Nanobody design against a putative kinase from Paracoccaceae

The target is a putative kinase from Paracoccaceae, or possibly one domain of it. The site is an almost entirely helical surface on which hydrophobic and polar side chains lie together.

Target sequence: MIDWTQVDEMKLEMGTGFNEVVSMFLDEVGEVIARLESGADPETLGADLHFLKGATLNLGFSDFADMCESGERLVQQDRGDAVDIDALLVCYRASREVFCARLALNAA

Starting nanobody: QVQLQESGGGLVQAGGSLRLSCVASGRDFTQGFIVWFRQAPGKERKFVAAIMQYRIGMAESVKGRFTISRDNAKNTVHLQMNSLKPEDTAVYYCHSMINQMVQVYWGKGTQVTVSS

Here is the predicted structure of the unmutated complex.
Amino acid sequence: MIDWTQVDEMKLEMGTGFNEVVSMFLDEVGEVIARLESGADPETLGADLHFLKGATLNLGFSDFADMCESGERLVQQDRGDAVDIDALLVCYRASREVFCARLALNAA
Amino acid sequence: QVQLQESGGGLVQAGGSLRLSCVASGRDFTQGFIVWFRQAPGKERKFVAAIMQYRIGMAESVKGRFTISRDNAKNTVHLQMNSLKPEDTAVYYCHSMINQMVQVYWGKGTQVTVSS
């Protein structure tokens, strides 16, 4: 679910700035997630999945990033209606909960 | 591969200003996350500022004095530092999180020295 080796390495590199950078990543990702929760837009779905893949991979959300990549490939094949948005959201929420709990961050 | 080059450091009197630049070669900054850190001798590296696709973050100690901006056409991020204090003395590093990979790219740093 989470690549904790990657997260621990990022924490060591960033030192005292880690929580602020992580919070900024989570806020930016959260805006895109909120759009998906309101209903996927076929015109933006591919770009949103591409963004979510890259941003959450930086947070070590390896399972969620893989789902975003698979969804992105479906959109590229003109099969965007086959993307399981509900499954993506469940994986994201589970990943975020585990991530924030271990790092002692507030789940917002 | 990404190479980062910081510039714009120097010696400045307290209350003065400096503008740091971070230039990337070989990669596009347009979707990258760029973070400035600073490190005084014998101290741990500390976060200064970050610029992402939609958001800017600033350390509390520099809010209102520093601003961060990005010129995507030149693959450059700027850190404008105003009202400099001796406590801002450090080597300033640019750090990049580009291309969905967790490869840490650091520049050599640029020295900022603020005299009282």

All structures and binding outcomes described here come from computation, and none has been measured. Numbering runs sequentially along each chain rather than following an antibody scheme. Mutations are always in the binder, and each variant is made from, and compared with, the best design so far, called the working design.

1. The binder bearing I56L is predicted to perform like the working design, here the starting nanobody. Either side chain at this CDR2 position only grazes target M24, so little is at stake and I56 stays.

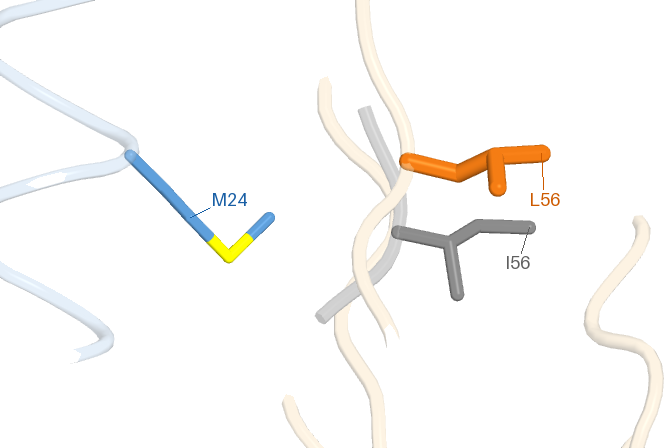
I56L beside target M24, with the old side chain gray, the new one orange and target residues blue. Dashes in these pictures mark polar contacts in a single prediction; the text counts only contacts that most of the models share.

2. Carrying Q31N, the binder is expected to attach about as firmly. The shorter CDR1 amide loses a marginal contact with target H50 that apparently matters little. Q31 stays.

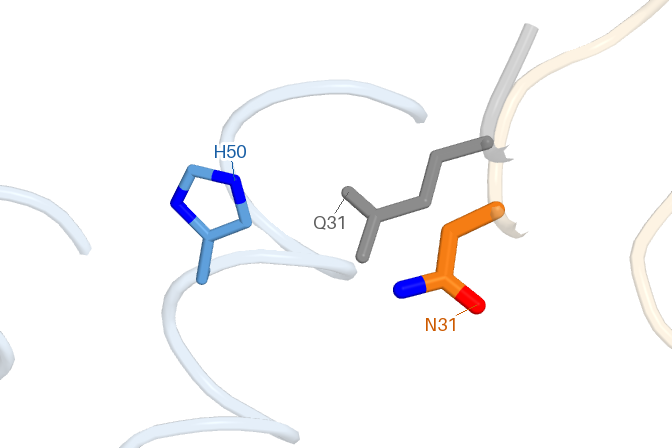
Q31N with target H50.

3. F33H gives a comparable predicted binder. In CDR1, histidine keeps the packing on target F25 and adds a hydrogen bond to target E28, perhaps offset by the cost of burying a polar ring. It is not adopted.

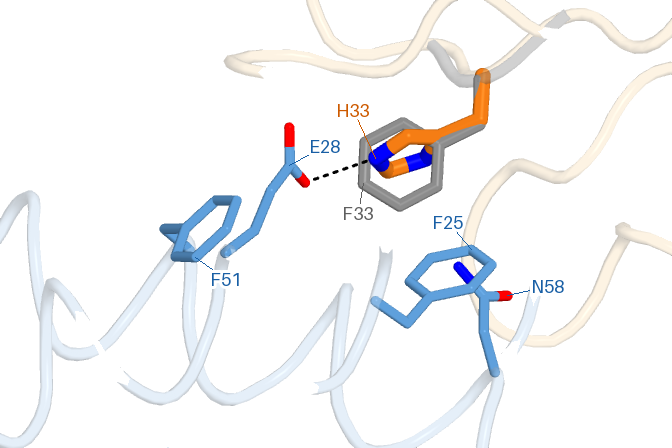
F33H with target F25, E28 and F51.

4. The variant bearing V102I matches the working design in the model. Both CDR3 side chains rest on target Q6, and the extra carbon finds no new partner. Valine stays.

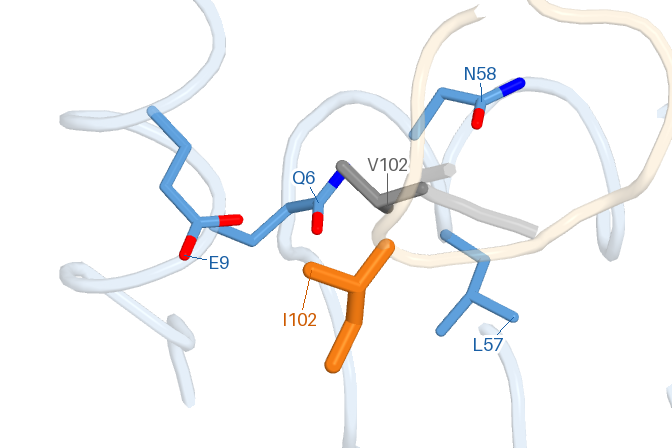
V102I with target Q6, L57 and N58.

5. With Q53T, predicted binding is about equally firm. Glutamine in CDR2 packs on target F51 and has a backbone hydrogen bond with target E28, whereas threonine only brushes them. These contacts seem dispensable, though a new backbone bond between binder M97 and target N58 may compensate. Q53 stays.

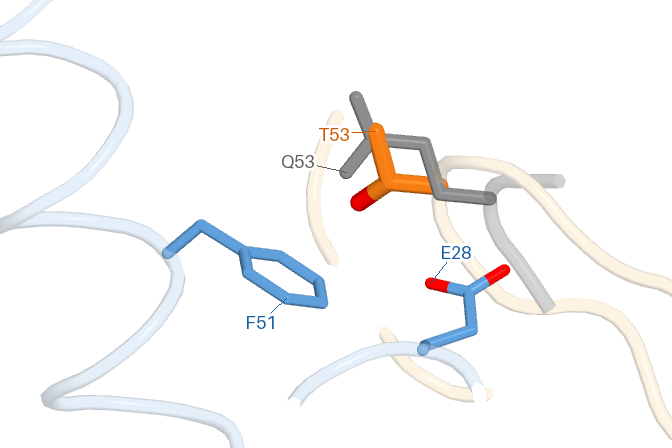
Q53T with target E28 and F51.

6. Together, F33N, A50V, R55Y and I56V give a weaker predicted binder and are discarded. They alter side chains that meet target M24 and F25, and remove the salt bridge from CDR2's R55 to target E31. The complex cannot be modelled reliably, and no single mutation can be blamed.

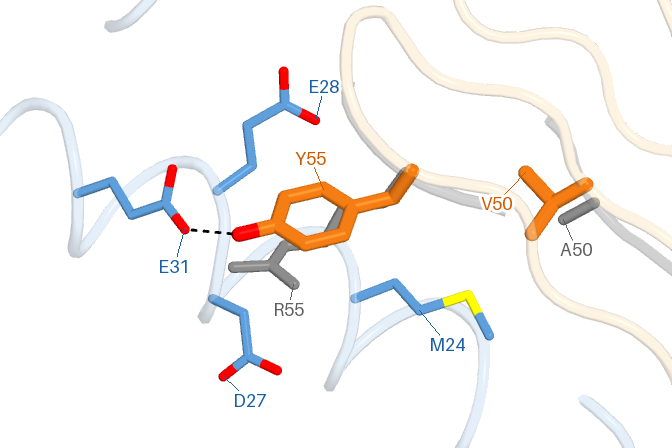
R55Y and A50V with target M24, D27, E28 and E31.

7. The binder bearing F33L and M52F is predicted to far outperform the working design, and replaces it. L33 reaches target V21 as well as F25, while F52 in CDR2 keeps methionine's contacts with target M24, F25 and E28 and adds F51. Binder R55 also gains a salt bridge to target E28. The pair plausibly fits this hydrophobic patch more closely, but their separate shares are unknown.

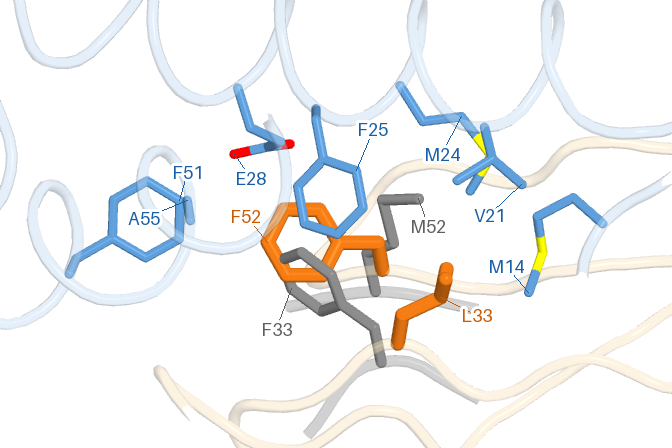
M52F and F33L with target V21, M24, F25 and F51.

8. Carrying M97R, the binder is expected to attach more firmly, and the mutation is kept. In the working design this CDR3 methionine packs on target N58. Arginine hydrogen-bonds to that residue, lies against target M10 and forms a salt bridge with target E13, which binder H95 now also engages. A long chain with a positive tip appears to suit this mixed hydrophobic and acidic spot.

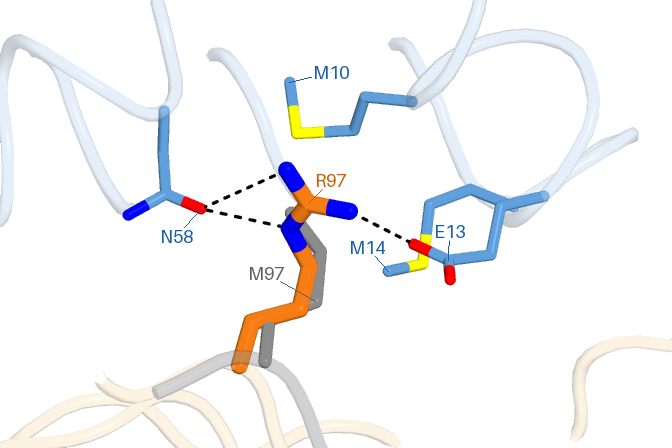
M97R with target M10, E13 and N58.

9. R55Y on its own yields a much weaker predicted binder. Arginine packs on target M24 and forms salt bridges with target D27, E28 and E31, while neutral tyrosine merely rests on E28. Leaving this acidic cluster without its countercharge probably explains the loss, and R55 stays.

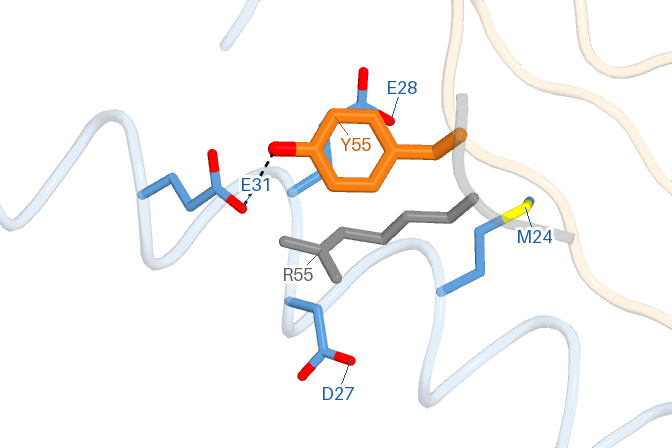
R55Y with target M24, D27, E28 and E31.

10. The variant bearing A50K, R55I, G57Q and R97M falls far below the working design in the prediction and is dropped. No dependable structure emerges. Losing both salt-bridging arginines is a likely cause, given variants 8 and 9, though larger side chains at CDR2 positions 50 and 57 might also crowd target M24.

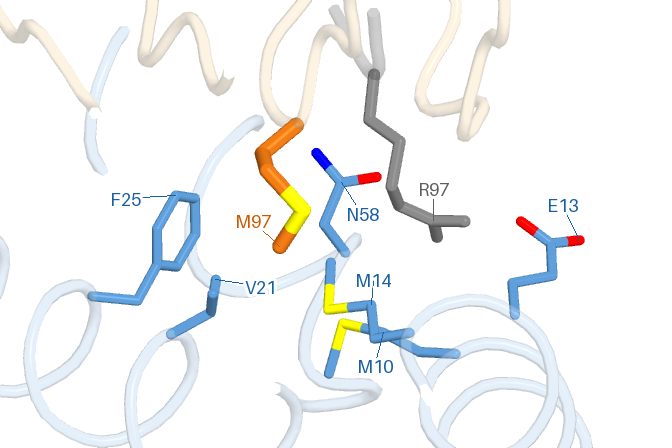
R97M with target M10, E13 and N58.

11. With Q53R, the binder should hold about as firmly, according to the model. Arginine preserves the packing on target E28 and F51 and adds a salt bridge to E28. That may add little because binder R55 already pairs with this glutamate. The mutation is not adopted.

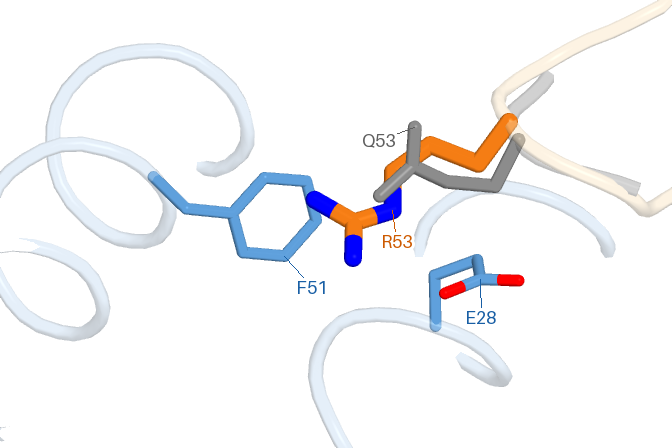
Q53R with target E28 and F51.

12. N99L makes a stronger predicted binder and joins the working design. The CDR3 asparagine has no lasting target contact, whereas leucine settles on target F51, G54 and A55, with a backbone hydrogen bond to target N58. Neighbouring binder Q100 now packs against target H50 and hydrogen-bonds to its backbone. The small glycine and alanine probably leave a hollow that leucine fills.

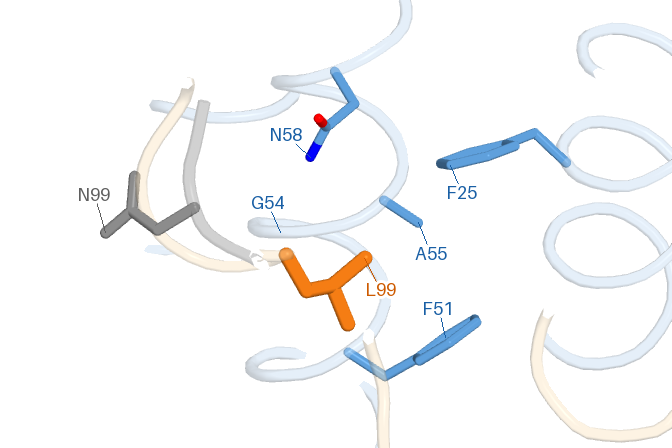
N99L with target F51, G54, A55 and N58.

13. The binder bearing Q31Y, Q53D, I98L and V102P is predicted to underperform the working design and is set aside. D53 puts a negative charge beside target E28, P102 largely gives up valine's packing on target Q6 and L57, and Y31 finds no stable partner. L98 gains a backbone hydrogen bond to target N58, but binder L99 and Q100 lose their hydrogen bonds. Repulsion and a disturbed CDR3 are both plausible causes.

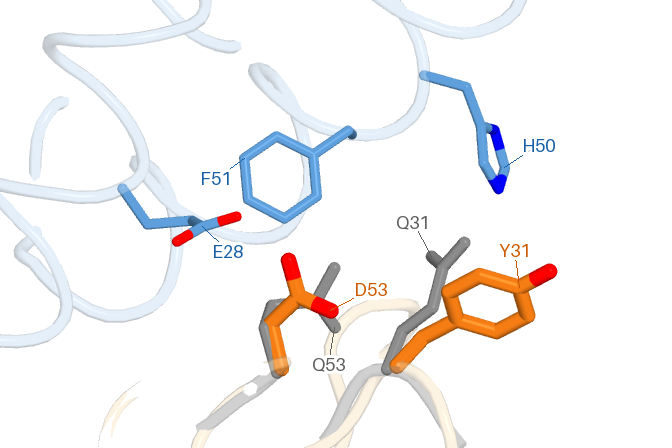
Q53D and Q31Y with target E28, H50 and F51.

14. Carrying Q53R, Y54H, I56T and V102M, the binder is expected to attach more firmly, and all are carried forward. R53 forms its salt bridge with target E28, and H54 has a backbone hydrogen bond with that residue, which tyrosine only skimmed. T56 remains peripheral, while M102 extends the packing on target Q6 and L57 to N58. Q53R alone made little difference, so the gain presumably needs at least one of the others.

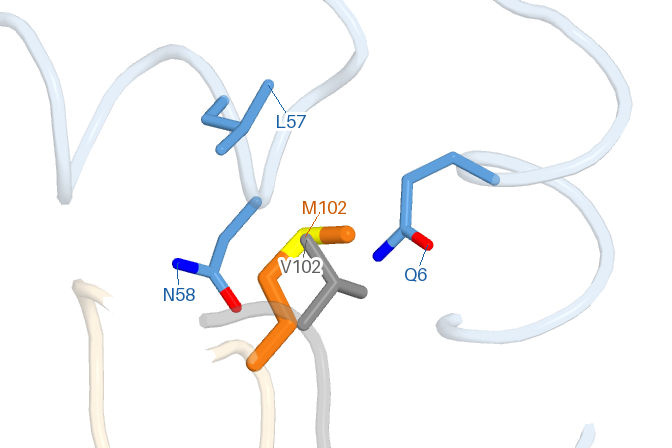
V102M with target Q6, L57 and N58.

15. R53P gives a weaker predicted binder, so arginine stays. Proline loses the salt bridge to target E28 and the packing on target F51. Since threonine was tolerated earlier with little contact, proline's constraint on the CDR2 backbone may be the greater problem.

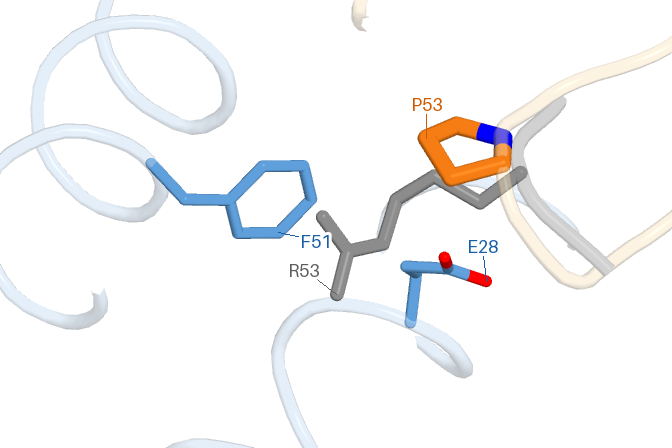
R53P with target E28 and F51.

16. The variant bearing F52L is predicted to keep pace with the working design. Leucine still covers target M24, F25 and E28, though not F51, and binder R53 ends up near the like-charged target R35. An aromatic ring thus seems unnecessary here, but F52 is retained.

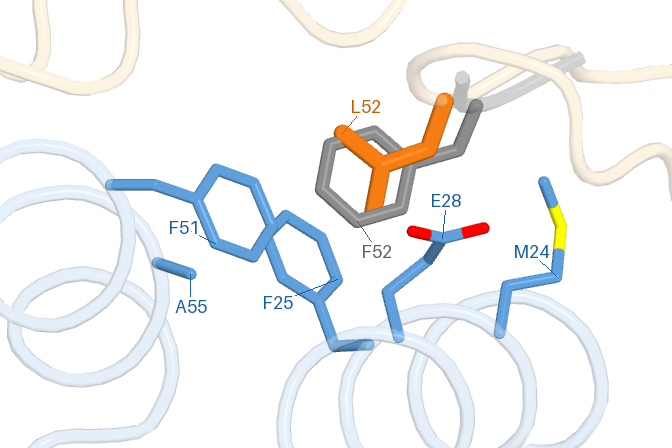
F52L with target M24, F25, E28 and F51.

17. With M58S, modelled binding is about as firm. Both side chains sit at the edge of the interface in CDR2, scarcely meeting target E20, which may explain the indifference. M58 stays.

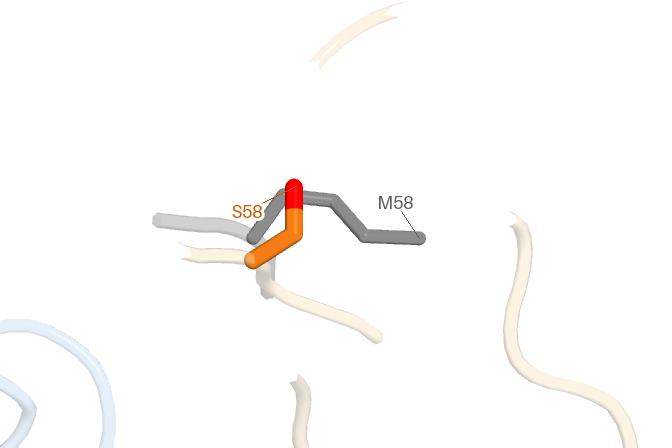
M58S, with no target residue close enough to be drawn.

18. R97D produces a far weaker predicted binder and is rejected. Aspartate forfeits the contacts with target M10 and N58 and replaces the salt bridge to target E13 with a likely repulsion. Binder L99 also slips off target F25 and F51. Together with variant 8, this points to a preference for positive charge at position 97.

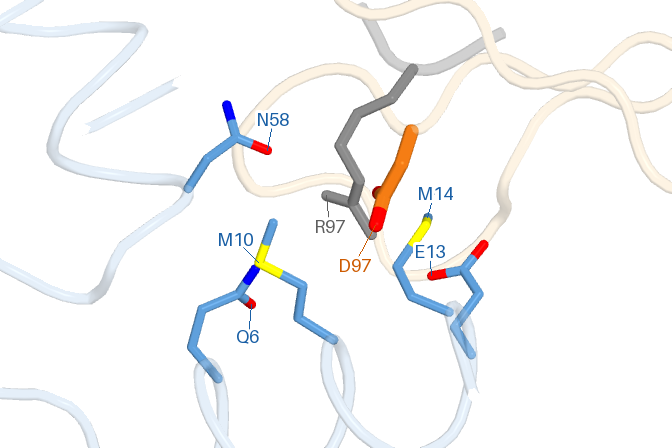
R97D with target M10, E13 and N58.

The best design overall is variant 14, which carries F33L, M52F, Q53R, Y54H, I56T, M97R, N99L and V102M. Its interface is modelled with confidence, and it is predicted to bind far better than the starting nanobody.

Final sequence: QVQLQESGGGLVQAGGSLRLSCVASGRDFTQGLIVWFRQAPGKERKFVAAIFRHRTGMAESVKGRFTISRDNAKNTVHLQMNSLKPEDTAVYYCHSRILQMMQVYWGKGTQVTVSS

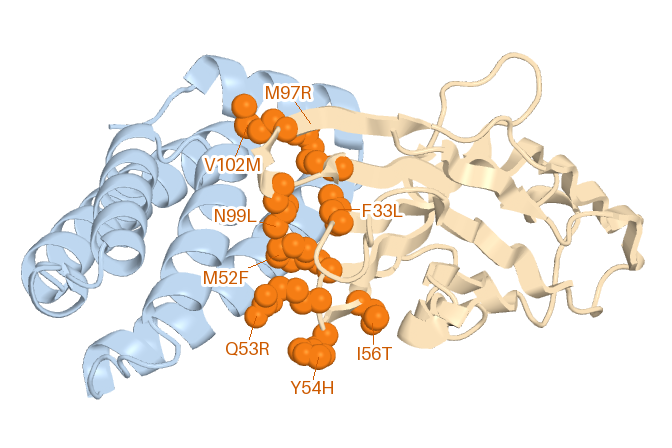
The final complex, with the target pale blue, the binder pale orange and side chains that differ from the start shown as orange spheres.

The predictions favor a hydrophobic centre flanked by positive charges. In the centre, binder L33 covers target M14, V21 and F25, phenylalanine or leucine at binder position 52 covers target M24 and F25, and binder L99 lies across target F25, F51, G54 and A55. On the flanks, binder R55 should face target D27, E28 and E31, and binder R97 should face target E13. Binder M102 adds packing on target Q6, L57 and N58, although its own benefit is not isolated. The peripheral binder positions 31, 56 and 58 tolerate the single changes tried.

The predictions argue against removing either flanking arginine, placing acidic side chains near target E13 or, less certainly, E28, and putting proline at binder position 53. An additional polar bond to target E28 brings no clear predicted gain by itself, whereas covering unused hydrophobic surface and pairing with target E13 both do.